Q: What is the target, and where does the binder sit on it?

A: It is a DUF2383 domain-containing protein from Dictyostelium, possibly just one domain of it. The site is mostly helical, with a nonpolar patch bordered by charged side chains.

Q: The target sequence is: MLSSMVGSQKEFSNSLRELLELDYDAVEAYKTSIDRIRDPESKEMITGFMRDHENHIKELTDIFKKHNMDCPQGPTSKQWLTKGKVVLSNIIGDDGILSAMHSNEEETTKAYETLVNREDIWEDSEDFLRRGLEDEKRHKTGIEERRKVLKEKH

The starting design, a 63-residue minibinder, is: SKEDLDKLIALVVKLMREIREEIRELEDSGDDSEEVQKEIRRLERGYRFLYYFLEDLRETRNQ

The predicted pose of the binder on its target:
């Protein structure tokens, strides 16, 4: 059951806070993964995806500032972050690393989609959320395509 | 290798189990504070990440 899915909070603002946490988490995951990727095209691709998530963080932070509201300043639970790094450290091969990044993008895609479709969406966040959703879909597709290329080489 | 993949699958299953136990401990603690509820939601998000990752690992293993 996904009752804690990002976008399911009663207040739009709290769902948006959880979305910001996801973007922070994505940056941490990509930072850990980039050093381990050997394929230059995959490394360049995911570096670009990390920068997209960094831009999302900036835009989300600015939206909260315009609303005079506090927002997360970093990634999720320390306990989870530690376990996530253990998982990433134990992945061998570019395909496995890309698989982990794809799983992360599944979560962020669903979160952006849920928020952009909320009836109580903040008007000044709608354009950002639509662009962010397109970013997440592009990330997923790019990873899927790169994994196919790497699988065919082996 | 298939052996390396099996080791990773086992690690992910183990960590998912650990996350469930941590959630259970928080739920059983008697602490209903907003901070505990936020932590549970954060741990559940981590569990979901591992769930999707495990699905993909198993698909890869069966190829």
């Amino acid at each position: 059951m996904l009752s804690s899915m990002v976008g399911s909070q009663k207040e739009f603002s709290n769902s948006l806070r959880e979305l910001l946490e996801l973007d922070y988490d994505a940056v941490e995951a990509y930072k850990t993964s980039i050093d381990r990727i050997r394929d230059p095209e995959s490394k360049e691709m995911i570096t670009g995806f990390m920068r997209d998530h960094e831009n999302h963080i900036k835009e989300l932070t600015d939206i909260f500032k315009k609303h005079n509201m506090d927002c997360p300043q970093g990634p999720t639970s320390k306990q989870w972050l530690t376990k996530g790094k253990v998982v990433l450290s134990n992945i061998i091969g570019d395909d496995g690393i890309l698989s982990a990044m794809h799983s992360n993008e599944e979560e962020t895609t669903k979160a952006y989609e849920t928020l952009v479709n909320r009836e109580d969406i903040w008007e000044d966040s709608e354009d950002f959320l639509r662009r962010g959703l397109e970013d997440e879909k592009r990330h997923k597709t790019g990873i899927e395509e790169r994994r196919k290329v790497l699988k065919e080489k082996h | 290798s298939k052996e390396d993949l099996d080791k990773l699958i086992a690690l992910v299953v183990k960590l998912m189990r650990e996350i469930r136990e941590e959630i259970r401990e928080l739920e059983d603690s008697g602490d209903d504070s907003e901070e505990v509820q936020k932590e549970i939601r954060r741990l559940e998000r981590g569990y979901r990440f591992l769930y999707y990752f495990l699905e993909d690992l198993r698909e890869t293993r069966n190829q």

How do they meet?

A: The binder's first helix lies along the target from Trp80 to Ile92. Its second touches the target's N-terminal region, Glu18, Glu21, Trp80 and the stretch from Ser99 to Lys110. All structures and outcomes here are computed predictions of the interface, not measurements.

Q: Does tyrosine in place of the binder's Arg48 bring stronger binding than the starting design has?

A: No, predicted binding is far weaker. Arg48 hydrogen-bonds to the target's Ser4, rests against Met5 and forms a salt bridge with Glu107. Tyrosine has no reliably predicted placement, so its contacts are unknown, but it cannot supply that positive charge. The starting design remains the current lead.

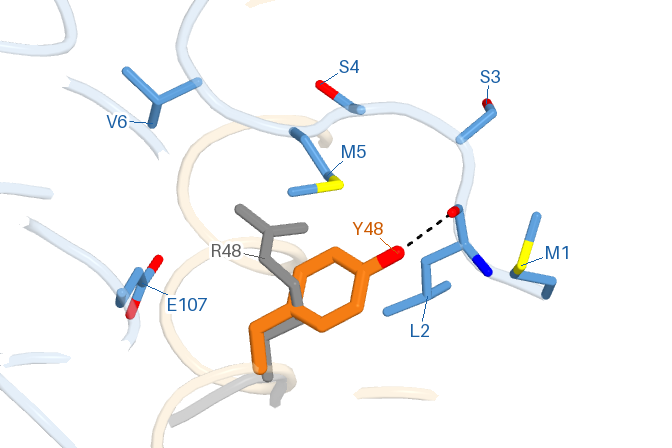
Tyrosine in place of Arg48 near the target's Met1 to Val6 and Glu107, with the old side chain gray, the new one orange and target residues blue. Throughout, dashed lines are the polar contacts of just the one model drawn; the discussion ignores those that don't recur across predictions.

Q: True or false: isoleucine in place of the binder's Thr60 strengthens binding.

A: False; predicted binding gets weaker. Neither side chain, near the end of the second helix, keeps contact with the target. The binder's Val12 gains contact with the target's Val87, but binder Asp56 loses its hydrogen bond to target Ser99, a possible indirect cause. Thr60 stays.

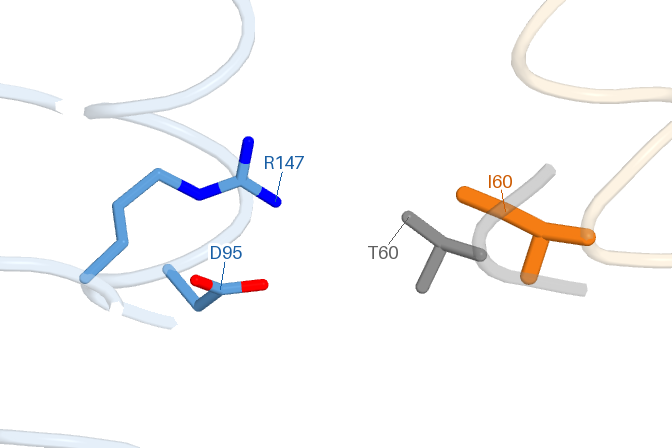
Isoleucine in place of Thr60, with the target's Asp95 and Arg147.

Q: Weaker or stronger: the binder with isoleucine in place of Leu15?

A: Stronger, by prediction. Leucine, in the first helix, touches the target's Lys83, while isoleucine reaches Val86 too. The binder's Leu50 also meets the target's Val87, although binder Glu22 loses its salt bridge to Lys83. Branching nearer the backbone probably suits this nonpolar patch. This mutant becomes the current lead.

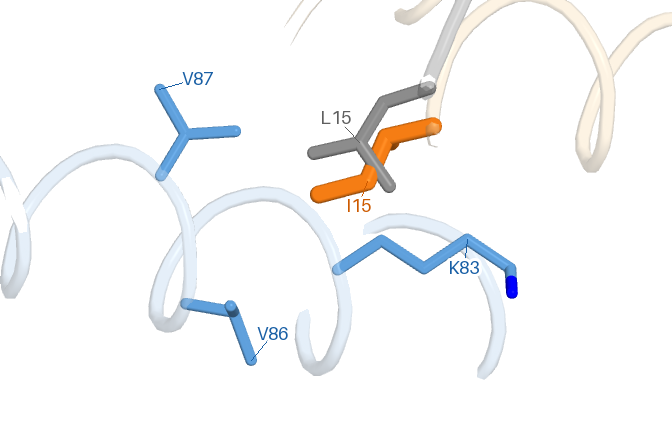
Isoleucine in place of Leu15, with the target's Lys83, Val86 and Val87.

Q: Would glutamine in place of the binder's Asp56 tighten or loosen the grip?

A: Neither, the prediction suggests. Aspartate hydrogen-bonds to the target's Ser99, and the longer, neutral glutamine bonds to Ser103 as well. Meanwhile the binder's Phe49 loses touch with the target's Ala100, perhaps offsetting the gain. Asp56 stays.

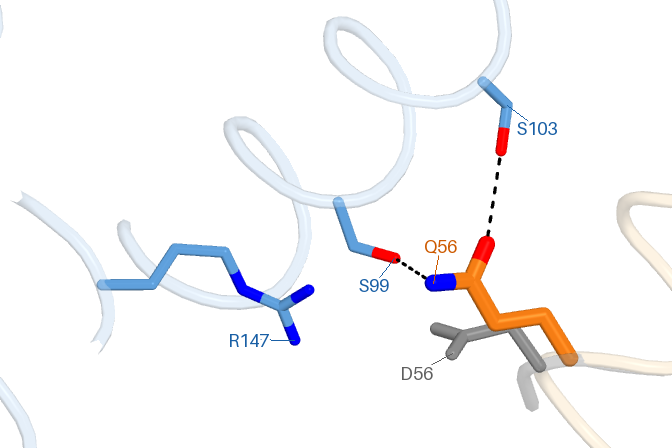
Glutamine in place of Asp56, with the target's Ser99, Ser103 and Arg147.

Q: Does lysine in place of the binder's Arg20 improve on the current lead?

A: No; predicted binding is about the same. Neither residue at this first-helix position engages the target consistently. Hydrogen bonds appear from binder Tyr52 to target Lys110 and from the backbone of binder Phe53 to target Ser103, without evident benefit. The edit is dropped.

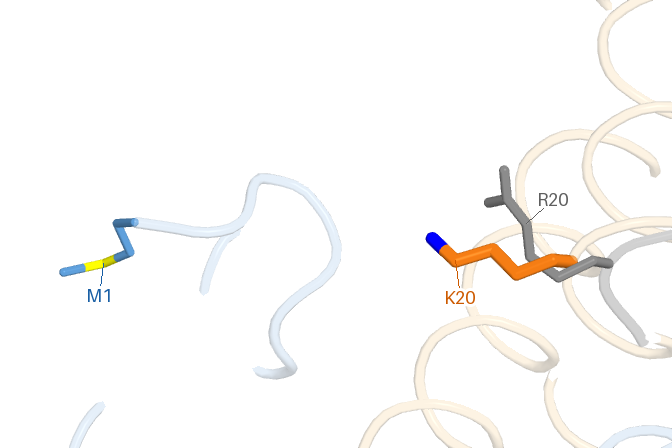
Lysine in place of Arg20, with the target's Met1.

Q: True or false: lysine in place of the binder's Arg41 strengthens binding.

A: False; modelled binding weakens. Both second-helix side chains touch the target's Ser4 and form a salt bridge with its Glu18, and the mutant's Tyr47 additionally meets the target's Met1. These contacts don't explain the decline. Arg41 stays.

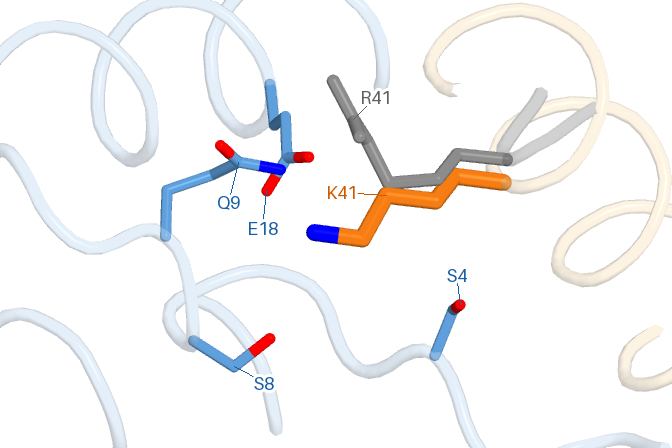
Lysine in place of Arg41, with the target's Ser4, Ser8, Gln9 and Glu18.

Q: Weaker or stronger: the binder with tryptophan in place of Glu44?

A: Neither, as computed. Glutamate only grazes the target's Ser3 and Ser4, whereas the large indole ring lies against Met1 and Ser4. The binder's Glu22, Arg45 and Tyr52 also pick up the target's Gln79, Leu22 and Ser103, respectively. Added contact evidently need not improve the prediction, and Glu44 stays.

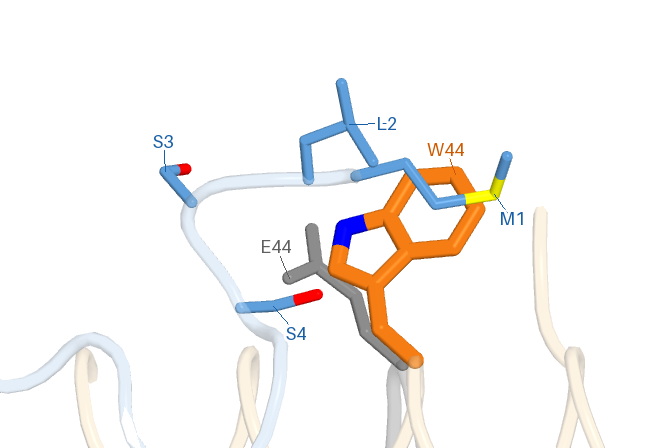
Tryptophan in place of Glu44, with the target's Met1 to Ser4.

Q: Would isoleucine in place of the binder's Glu18 tighten or loosen the grip?

A: Loosen it, according to the prediction. This first-helix glutamate forms a salt bridge with the target's Lys83, which uncharged isoleucine merely brushes. The binder's Glu22 takes up a bridge to that lysine, apparently without making up the loss. Glu18 is kept.

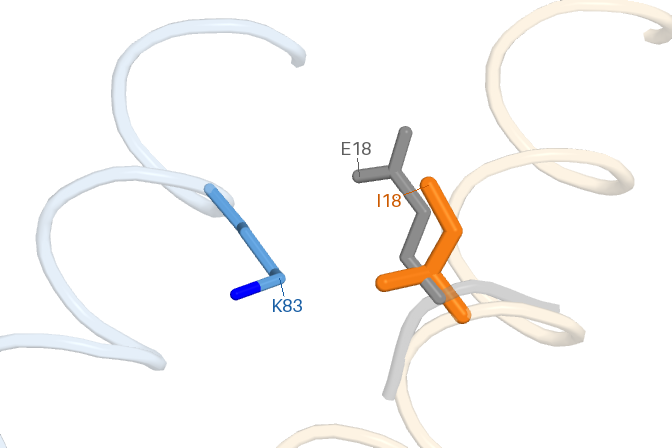
Isoleucine in place of Glu18, with the target's Lys83.

Q: Does arginine in place of the binder's Tyr52 give stronger binding than the current lead?

A: Yes, stronger binding is predicted. Tyrosine has no lasting target contact in the current lead. Arginine lies along the target's Glu106 and Glu107 and forms a salt bridge with Glu107, which probably outweighs its closeness to the target's positive Lys110. Binder Glu22 also meets target Gln79, and the backbone of binder Phe49 hydrogen-bonds to target Ser103. This mutant, retaining Ile15, becomes the current lead.

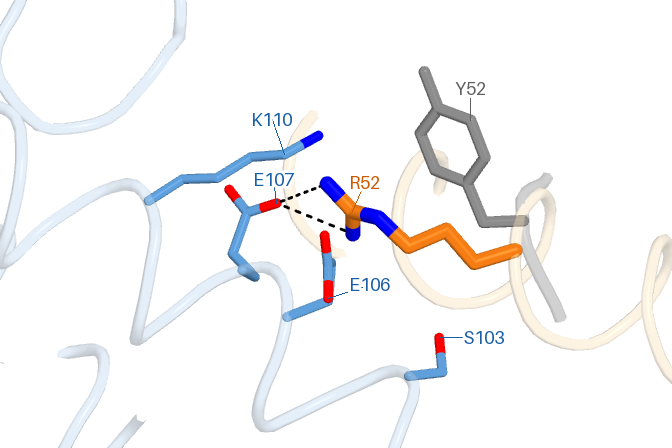
Arginine in place of Tyr52, with the target's Ser103, Glu106, Glu107 and Lys110.

Q: True or false: aspartate in place of the binder's Tyr51 strengthens binding.

A: False; predicted binding is essentially unchanged. Neither residue holds a contact with the target, which may be why trading an aromatic ring for a small acid matters so little. Tyr51 stays.

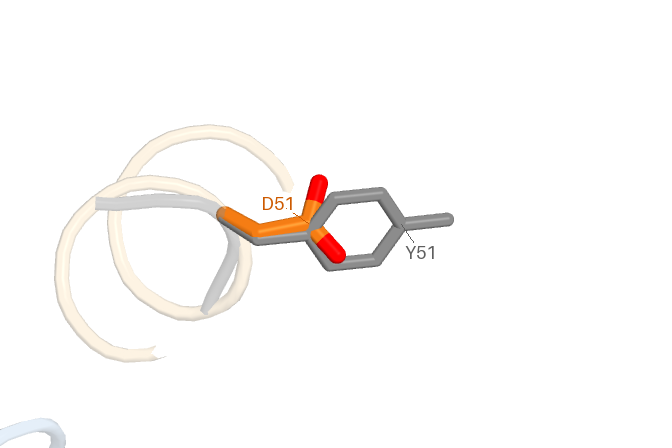
Aspartate in place of Tyr51, with no target residue near enough to draw.

Q: Weaker or stronger: the binder with lysine in place of Arg52?

A: Weaker, in the model. Lysine loses arginine's contacts with the target's Glu106 and Glu107 yet remains near the like-charged Lys110. Binder Phe49 lets go of target Ala100 and Ser103, and binder Leu50 of target Val87, though binder Val12 now touches that valine. Arginine's reach and broad charged tip seem to matter beyond charge alone, and Arg52 stays.

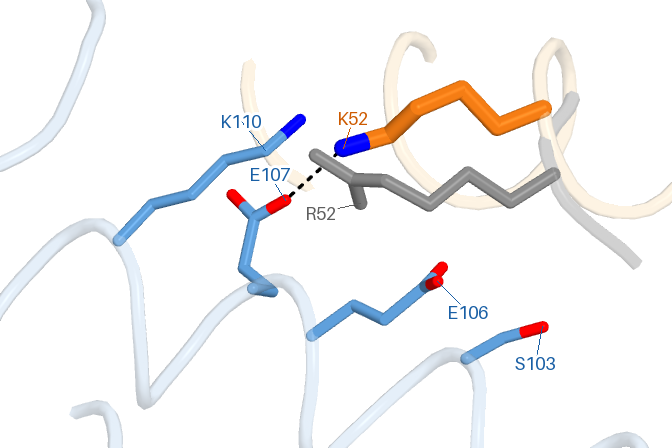
Lysine in place of Arg52, with the target's Ser103, Glu106, Glu107 and Lys110.

Q: Would lysine in place of the binder's Arg48 tighten or loosen the grip?

A: It is expected to loosen it. Lysine rests on the target's Leu2 and Met5, giving up the hydrogen bonds to Ser4 and the salt bridge with Glu107. The binder's Arg41 and Glu44 also shift from the target's Ser4 to Met5. With tyrosine faring poorly too, this position appears to need arginine's combination of charge and hydrogen bonding. Arg48 stays.

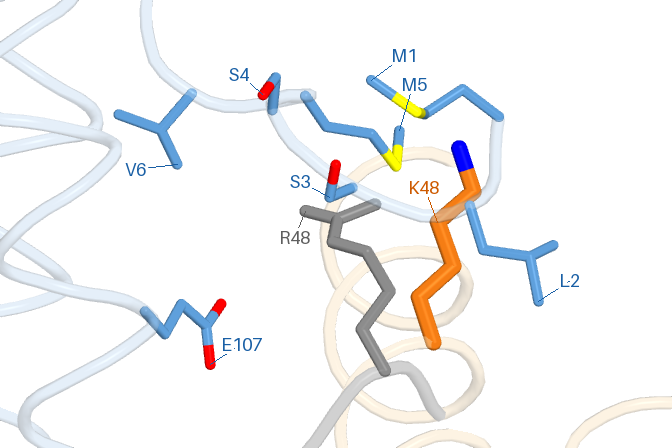
Lysine in place of Arg48, with the target's Met1 to Val6 and Glu107.

Q: Does isoleucine in place of the binder's Phe49 bring stronger binding than the current lead?

A: Yes, predicted binding improves. Both second-helix residues touch the target's Trp80, Ser103 and Asn104 and hydrogen-bond to Ser103 through the backbone, but isoleucine trades Ala100 for Glu107. Binder Arg48 settles against Glu107 too, while binder Arg45 meets target Leu22 and loses its hydrogen bond to target Thr76. The smaller side chain may let the helix seat better. This mutant becomes the current lead, retaining Ile15 and Arg52.

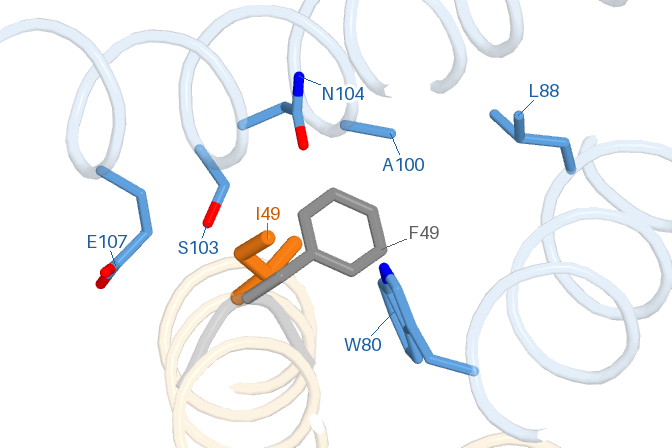
Isoleucine in place of Phe49, with the target's Trp80, Leu88, Ala100, Ser103, Asn104 and Glu107.

Q: True or false: valine in place of the binder's Ile15 strengthens binding.

A: False; computed binding is about level. Isoleucine now touches the target's Lys83, Val86 and Val87, and the shorter valine loses only Val86. Both branch next to the backbone, unlike leucine, so that shape may matter more than the Val86 contact. Ile15 stays.

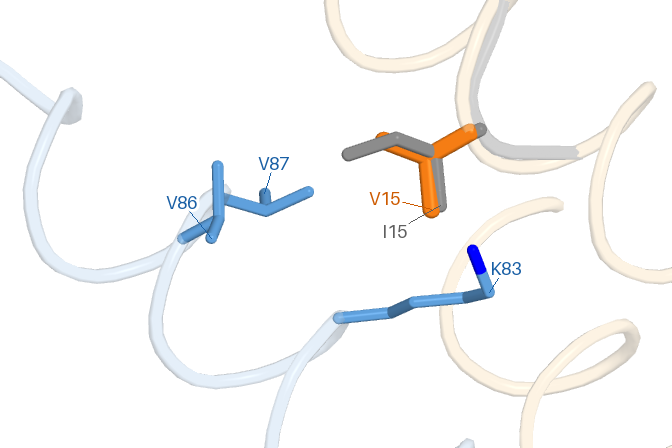
Valine in place of Ile15, with the target's Lys83, Val86 and Val87.

Q: Weaker or stronger: the binder with leucine in place of Ile19?

A: Neither, by prediction. Both lie against the target's Trp80 and Lys83, so this first-helix position seems to accept either nonpolar shape. Ile19 stays.

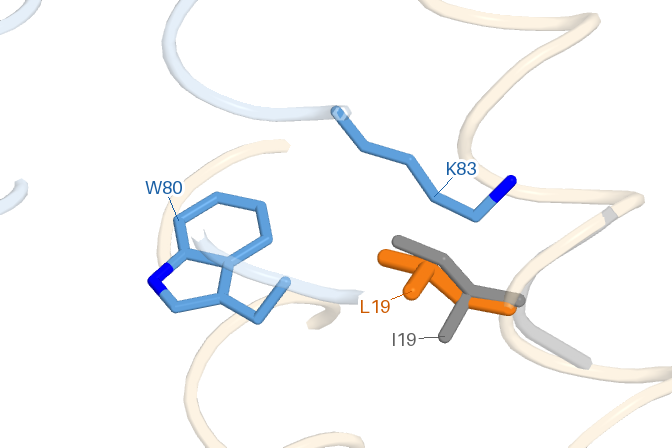
Leucine in place of Ile19, with the target's Trp80 and Lys83.

Q: Would alanine in place of the binder's Glu55 tighten or loosen the grip?

A: Likely neither, in the model. Glutamate and alanine both lack a persistent target contact at this second-helix position, so removing the charge probably costs the interface little. Glu55 stays.

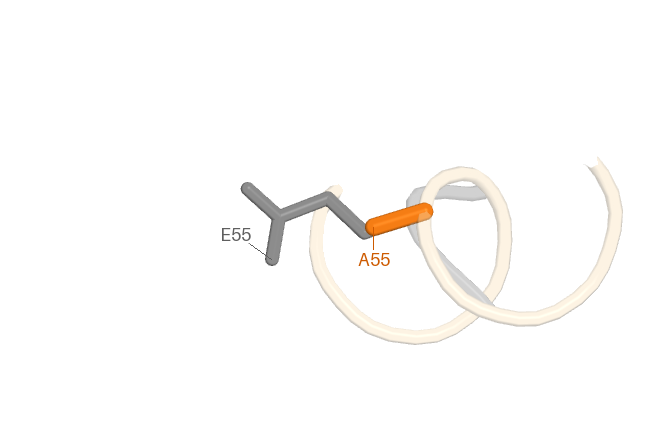
Alanine in place of Glu55, with no target residue near enough to draw.

Q: Which design is best overall?

A: The one with isoleucine in place of Leu15, arginine in place of Tyr52 and isoleucine in place of Phe49. It has a confidently modelled interface and is predicted to bind far better than the start.

Its sequence is: SKEDLDKLIALVVKIMREIREEIRELEDSGDDSEEVQKEIRRLERGYRILYRFLEDLRETRNQ

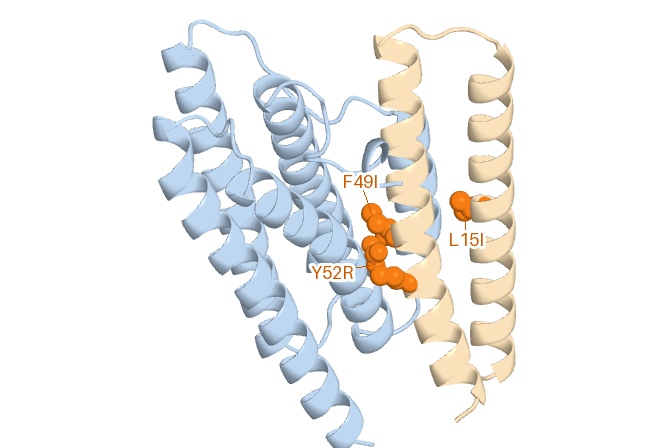
The whole final complex, with the target pale blue, the binder pale orange and side chains that differ from the start as orange spheres.

Q: What does this target want from a binder?

A: The predictions favor a nonpolar center with well-placed charges around it. The binder wants isoleucine or valine at 15, against the target's Lys83 and Val87. It wants isoleucine or leucine at 19 and isoleucine at 49, both against the target's Trp80. Binder Leu8, Leu11, Leu50 and Phe53 complete that surface, though no edit tests them.

Around it, the predictions favor binder Arg48 and Arg52 facing the target's Glu107, binder Arg41 facing the target's Glu18, and binder Glu18 facing the target's Lys83. Position 56 accepts aspartate or glutamine beside the target's Ser99, and the edits at binder positions 20, 44, 51 and 55 make little difference.

They argue against lysine at binder positions 41, 48 and 52, tyrosine at 48, and isoleucine at 18 or 60.